# Fitting two helices to a Klebsiella Gp49 family protein

A tryptophan sits amid the β-strands of our target, a Gp49 family protein from Klebsiella. A 69-residue minibinder lays two helices across those strands.

Target: MRHGRAIRLLAARLSGQVLRWAVLTTKNGFAVTGKPSCSASSENDDAEIGEQIAIENAENELWPLMGYALKQRLHDTGGHTEEENFGYFLSYSGFHNEKAEVIEKLRKAYYDGGYALQWKSE

Starting binder: SVEDGIVSLRLPGDPEVLRGRIGSLDSIWEFRKRVIARFNARPELYSDEELDAVLERLVRLFEEVWNRQ

Here is the predicted structure of the unmutated complex.
Amino acid sequence: MRHGRAIRLLAARLSGQVLRWAVLTTKNGFAVTGKPSCSASSENDDAEIGEQIAIENAENELWPLMGYALKQRLHDTGGHTEEENFGYFLSYSGFHNEKAEVIEKLRKAYYDGGYALQWKSE
Amino acid sequence: SVEDGIVSLRLPGDPEVLRGRIGSLDSIWEFRKRVIARFNARPELYSDEELDAVLERLVRLFEEVWNRQ
């Protein structure tokens, strides 16, 4: 797997137009591509601007996938982070203002006792 | 009559031929998305070098089909 994201810039010459696009490969190997940029003619083509647009378009295709991955992780932990769920547990139980020593004992009991999984039952 | 604007592409190790009519920038975009989706579905078959080769060939196919129009 490559270090970081990889960017591929491609250009096609289409009868008086230059079509440019990017393909991004993320660190885990997943590839995305964006809408092409297109110049009006090959003589008016500006490669730097066209490549910049192509990269931005491919990045815009990536952001929804990142959001889905975050949602999937949150779903796997009951729709909230486990720490958020612990906060709800403390508040519901009336212990959110206790001394740090007490809260850490409650935290250990919360994670060891499986209360973190209760939110999956929604 | 129907225009001759069809791109056909076979990815390495994949028996299915991808076909698409190319007549607009949107159709080029949609066909490219199908190719990328196929690569993502079969990660065991494709190295980065194979992806590069397929993408370069795809550029040549788009140029060939488009410029005949």

Every structure and outcome here is a model's prediction, untested at the bench. Mutations always refer to the binder, and each design modifies the incumbent, the best design so far.

## The helices and the central strands

Problem: Is R32L+I36L favourable or unfavourable for binding?

Solution: Strongly favourable, by prediction, and it becomes the incumbent. On helix 1, Leu32 keeps arginine's contact with target Trp21 but loses its hydrogen bonds to Thr33 and Gly34. Leu36 adds target Val32 to its neighbours Val23, Ala31 and Thr33, while binder Asp26 gains a salt bridge to target Lys35. Greasier packing may suit this patch, though neither mutation is isolated.

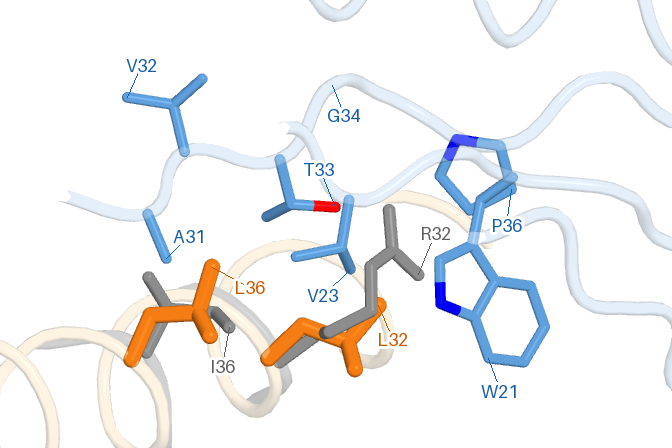
R32L+I36L near target Trp21, Val23 and Thr33, with old side chains gray, new ones orange and target residues blue. The close-ups each come from a single predicted structure, whose polar contacts are dashed; the discussion ignores those that don't recur across predictions.

Problem: Judge D26S+E63R: does predicted binding drop?

Solution: Yes, it drops. Ser26 loses the bridge to target Lys35. On helix 2, Arg63 touches target Leu14, giving up glutamate's packing on Ala12 and hydrogen bond to the Arg13 backbone.

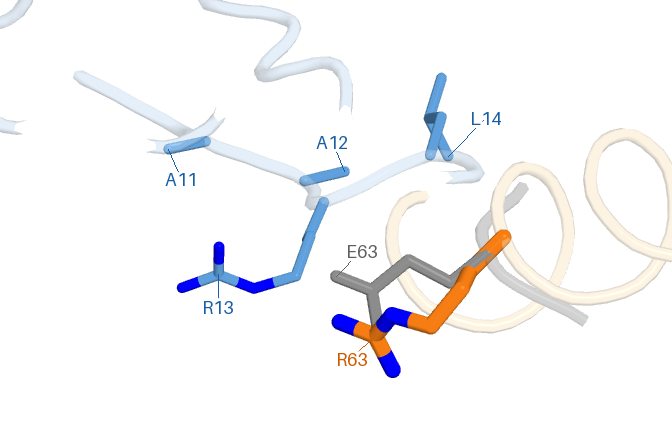
E63R beside target Ala12, Arg13 and Leu14.

Problem: Should we consider L32R+E63S a downgrade?

Solution: Yes, a large predicted downgrade. The model cannot place this binder reliably, so there are no new contacts to read. The mutations remove a leucine from against target Trp21 and a glutamate bonded to Arg13's backbone.

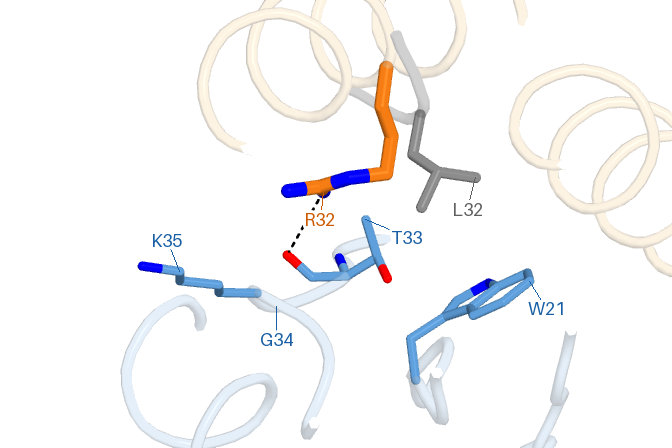
L32R near target Trp21 and Thr33.

## The loops and helix 2

Problem: Does G23D+L45R help or hurt binding?

Solution: It is predicted to help, and becomes the incumbent. Binder loop position 23 makes no lasting contact either way. Arg45, unlike leucine, reaches the target, hydrogen-bonding to the Lys27 backbone and packing on Gly29, which binder Tyr46 now engages too. A long polar side chain plausibly suits this turn's backbone.

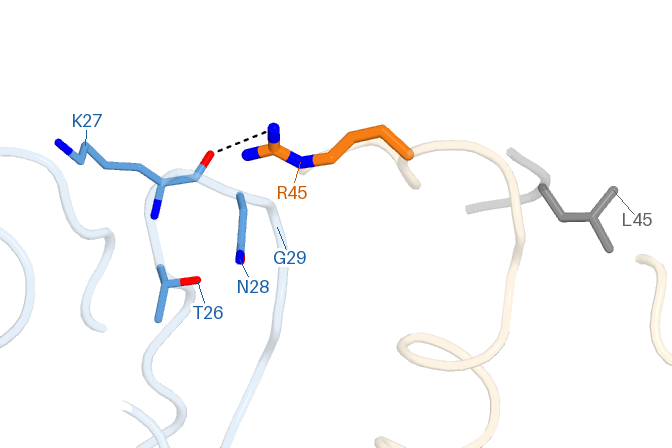
L45R beside target Lys27 and Gly29, with the old binder laid onto the new pose.

Problem: Does modelled binding fall with L25D+E63D?

Solution: Yes, steeply. Asp25, on helix 1, touches target Leu19 instead of Lys35 and Cys38, putting charge against a hydrophobic side chain. Asp63 only grazes target Ala12 through Leu14, apparently too short to keep glutamate's backbone hydrogen bond.

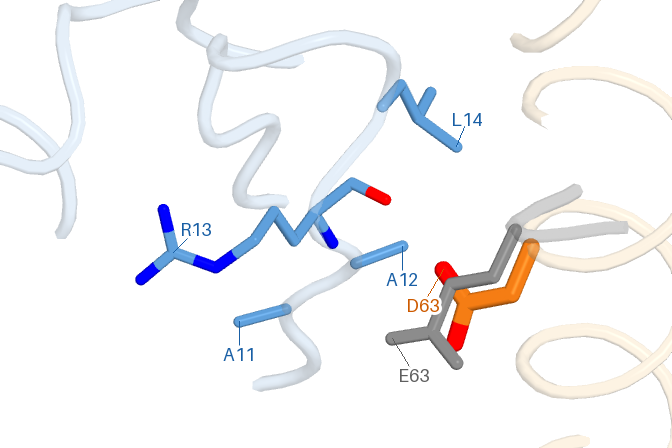
E63D beside target Ala12, Arg13 and Leu14.

Problem: Is R45S+N67L a step down from the incumbent?

Solution: Yes, a predicted step down. Ser45 loses the bond to target Lys27, and binder Tyr46 loses its bond to Gly29, suggesting that reach matters here. Near helix 2's end, Asn67 only brushes the target, and leucine finds no lasting contact.

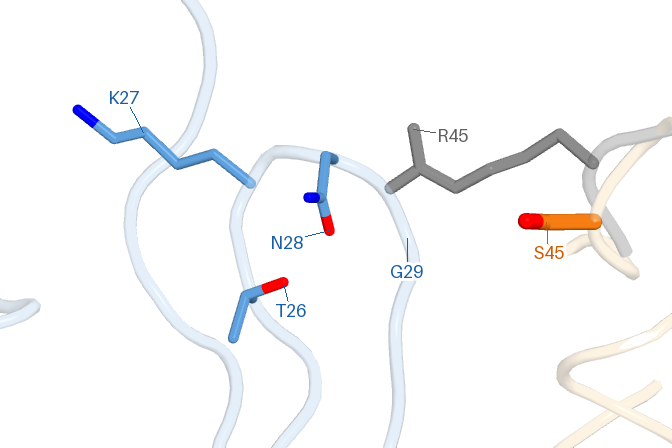
R45S beside target Lys27 and Gly29.

## Around the tryptophan and the strand edges

Problem: Is L32Y+E63G favourable or unfavourable?

Solution: Very unfavourable in the model. Tyr32 still packs on target Trp21, adding a hydrogen bond to it and contact with Leu10. Gly63 loses the bond to target Arg13's backbone, and glycine tends to destabilise helices, so tyrosine need not be the culprit.

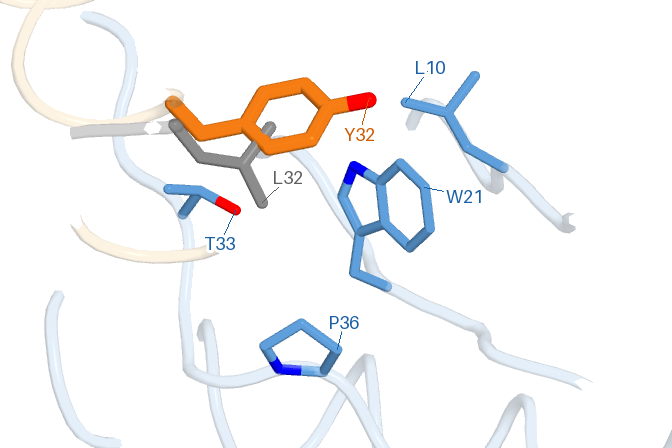
L32Y near target Leu10 and Trp21.

Problem: Judge D26Y+R45K: does binding weaken?

Solution: Yes, it is expected to weaken. Lys45 preserves arginine's contacts with target Lys27 and Gly29 and adds Asn28. Tyr26 loses the bridge to target Lys35, and binder Trp29 loses its bond to Thr33's backbone. The cause remains ambiguous.

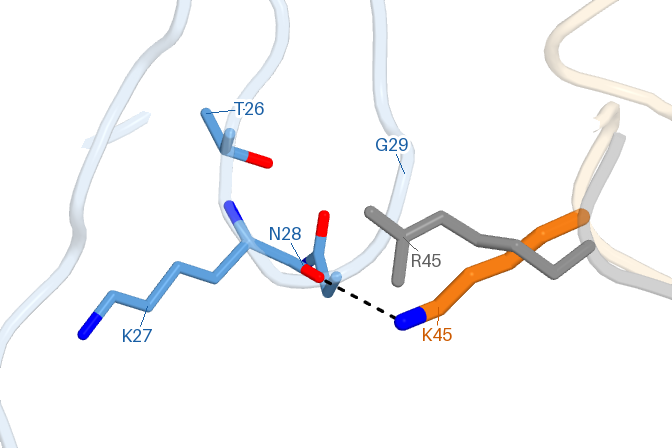
R45K beside target Lys27, Asn28 and Gly29.

Problem: Would L32A+F62H count as a downgrade?

Solution: Yes, a severe one by prediction. Binder Leu32 and Phe62 pack on target Trp21 from opposite helices, and neither the small alanine nor the more polar histidine maintains that contact. Uncovering the ring is a likely cost.

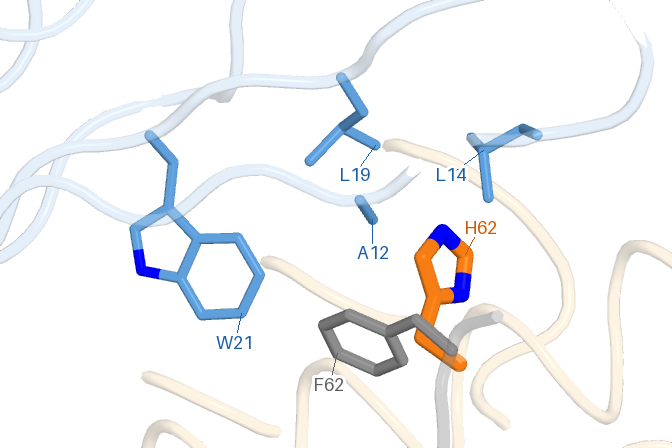
F62H near target Ala12, Leu14, Leu19 and Trp21.

Problem: Is D26Q+L51M good or bad for binding?

Solution: Very bad, the model predicts. Neutral Gln26 loses the bridge to target Lys35, while Met51, on helix 2, packs on target Arg8 as leucine does. Binder Trp29 and Tyr46 lose their bonds to the target backbone, but the local changes hardly explain so large a decline.

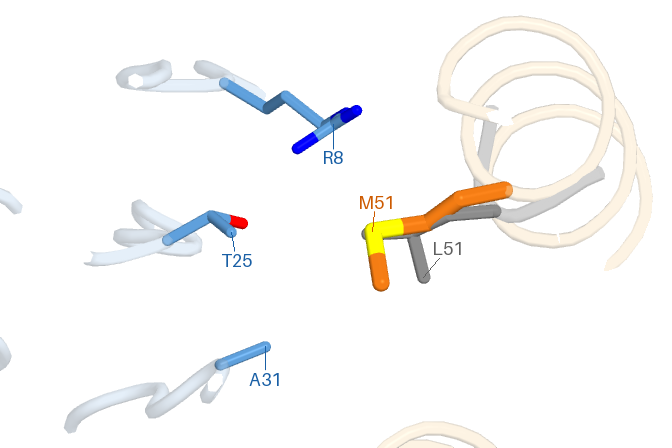
L51M near target Arg8, Thr25 and Ala31.

Problem: Does predicted binding drop with L25I+L32T?

Solution: No, it climbs, making this the incumbent. Ile25 keeps target Lys35 and trades Cys38 for Leu19 and Pro36. Thr32 replaces packing on target Trp21 with a hydrogen bond and touches Thr33, while binder Ile28 now packs on the ring. A compact hydroxyl-bearing residue may satisfy the indole NH while leaving room for its neighbours, though the credit is shared.

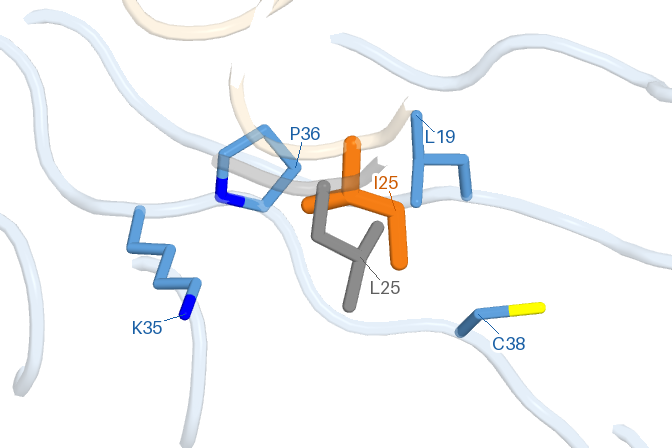
L25I among target Leu19, Lys35, Pro36 and Cys38.

## Across the face of the sheet

Problem: Should N40Y+V59F be considered a downgrade?

Solution: Yes, a major predicted downgrade, with no trustworthy bound structure. In the incumbent, binder Asn40 hydrogen-bonds to target Ala31's backbone, and binder Val59 nestles among target Leu10, Ala12 and Trp21. Aromatic rings may be too bulky at either site.

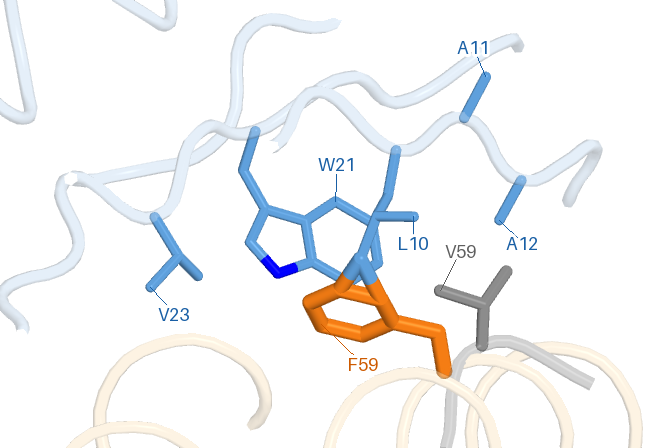
V59F near target Leu10, Ala12 and Trp21.

Problem: Is D26S+L51I favourable or unfavourable?

Solution: Neither; the prediction looks neutral, and the incumbent stays. Ile51 retains the packing on target Arg8, while Ser26 loses the bridge to Lys35. That bridge therefore seems dispensable, pointing suspicion at E63R in the earlier D26S design.

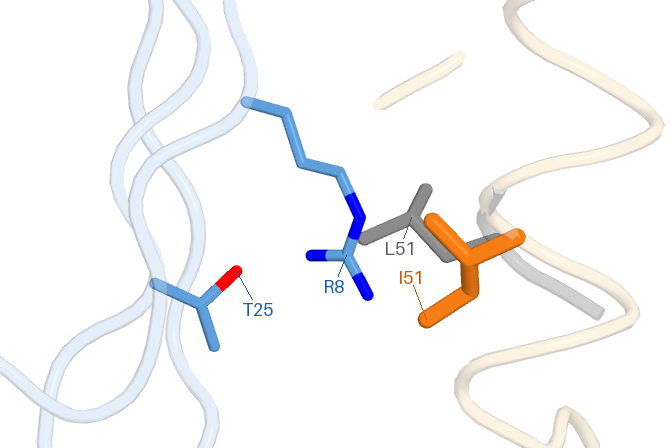
L51I beside target Arg8 and Thr25.

Problem: Judge D26W+E63Y: does binding drop?

Solution: Yes, in the model. Trp26 trades the salt bridge for packing on target Leu19, Pro36 and Cys38, while binder Ile28 loses Leu19. Tyr63 still bonds to target Arg13's backbone but leaves Ala12. The added bulk may disturb existing packing.

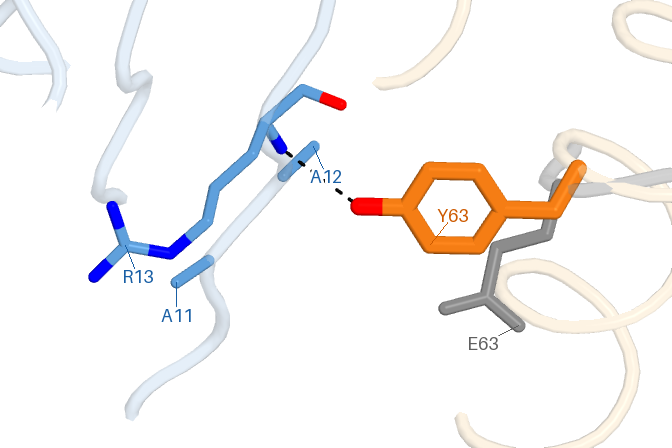
E63Y beside target Ala12 and Arg13, with the old binder laid onto the new pose.

Problem: Is L36F+D52S a step backward?

Solution: Yes, by prediction. Phe36 touches the same target residues as leucine. On helix 2, Ser52 replaces a salt bridge to target Arg8 with a plain hydrogen bond. Lost charge pairing could be responsible, as could crowding by the ring.

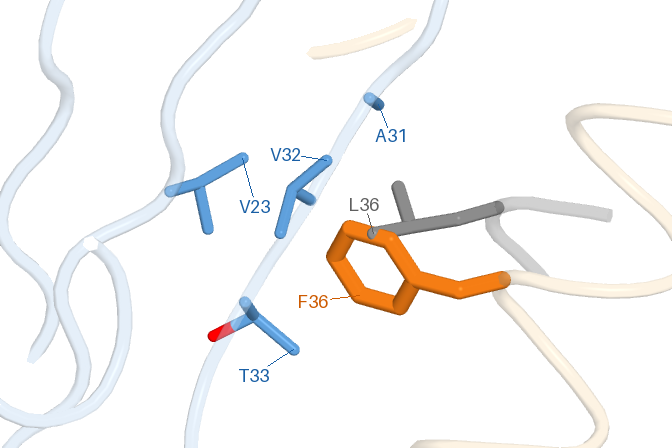
L36F against target Val23, Ala31, Val32 and Thr33.

Problem: Does W29L+K33L help or hurt?

Solution: It is predicted to hurt. On helix 1, Leu29 keeps target Lys35 and Pro36 but loses tryptophan's contacts with Gly34 and Glu61 and its hydrogen bond to Thr33's backbone. Binder Leu33 packs on target Thr33, which lysine only skims, but apparently cannot compensate.

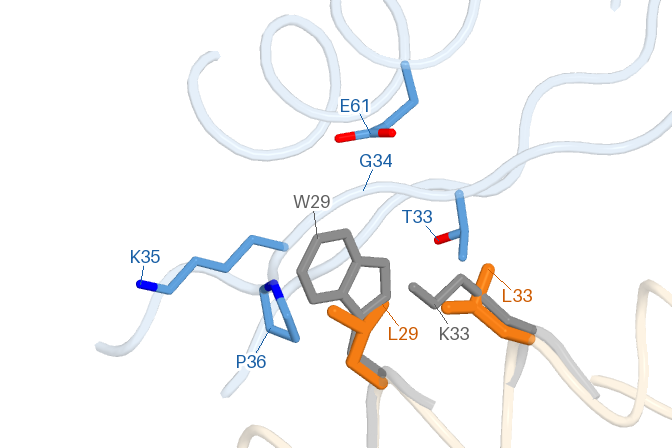
W29L+K33L near target Thr33, Gly34, Lys35, Pro36 and Glu61.

## What this target wants

The best design carries G23D+L25I+R32T+I36L+L45R. Its interface is confidently modelled, and it is predicted to bind far better than the start.

Final binder: SVEDGIVSLRLPGDPEVLRGRIDSIDSIWEFTKRVLARFNARPERYSDEELDAVLERLVRLFEEVWNRQ

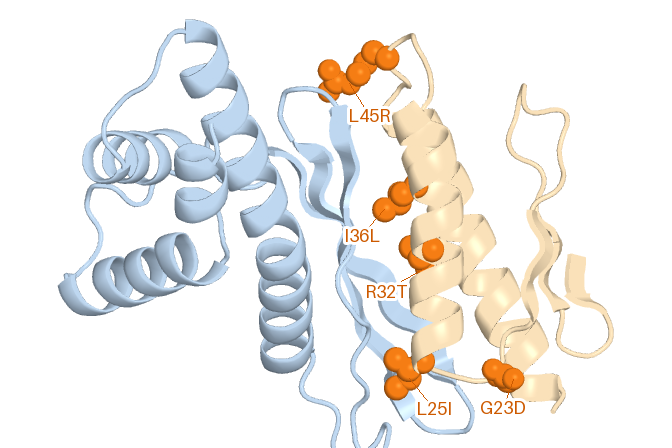
The final complex, with the target pale blue, the binder pale orange and side chains that differ from the start as orange spheres.

Because mutations come in pairs, preferences at single positions are inferences. The predictions favour surrounding target Trp21 with hydrophobic binder residues, Ile28, Val59 and Phe62, alongside a compact hydrogen-bonding Thr32. They favour aliphatic side chains at binder positions 25, 36 and 55, and tryptophan at 29 for its broad packing and hydrogen bond.

Around that core, they favour polar groups that reach the target's backbone: binder Asn40 to Ala31, Arg45 to Lys27, Tyr46 to Gly29 and Glu63 to Arg13. Binder Asp48 and Asp52 complement target Arg8, whereas Asp26's salt bridge looks optional.

Designs fare worse in the model when they replace Glu63, shorten Arg45, put charge at 25, strip packing from target Trp21, or introduce aromatic bulk at binder positions 26, 36, 40 or 59.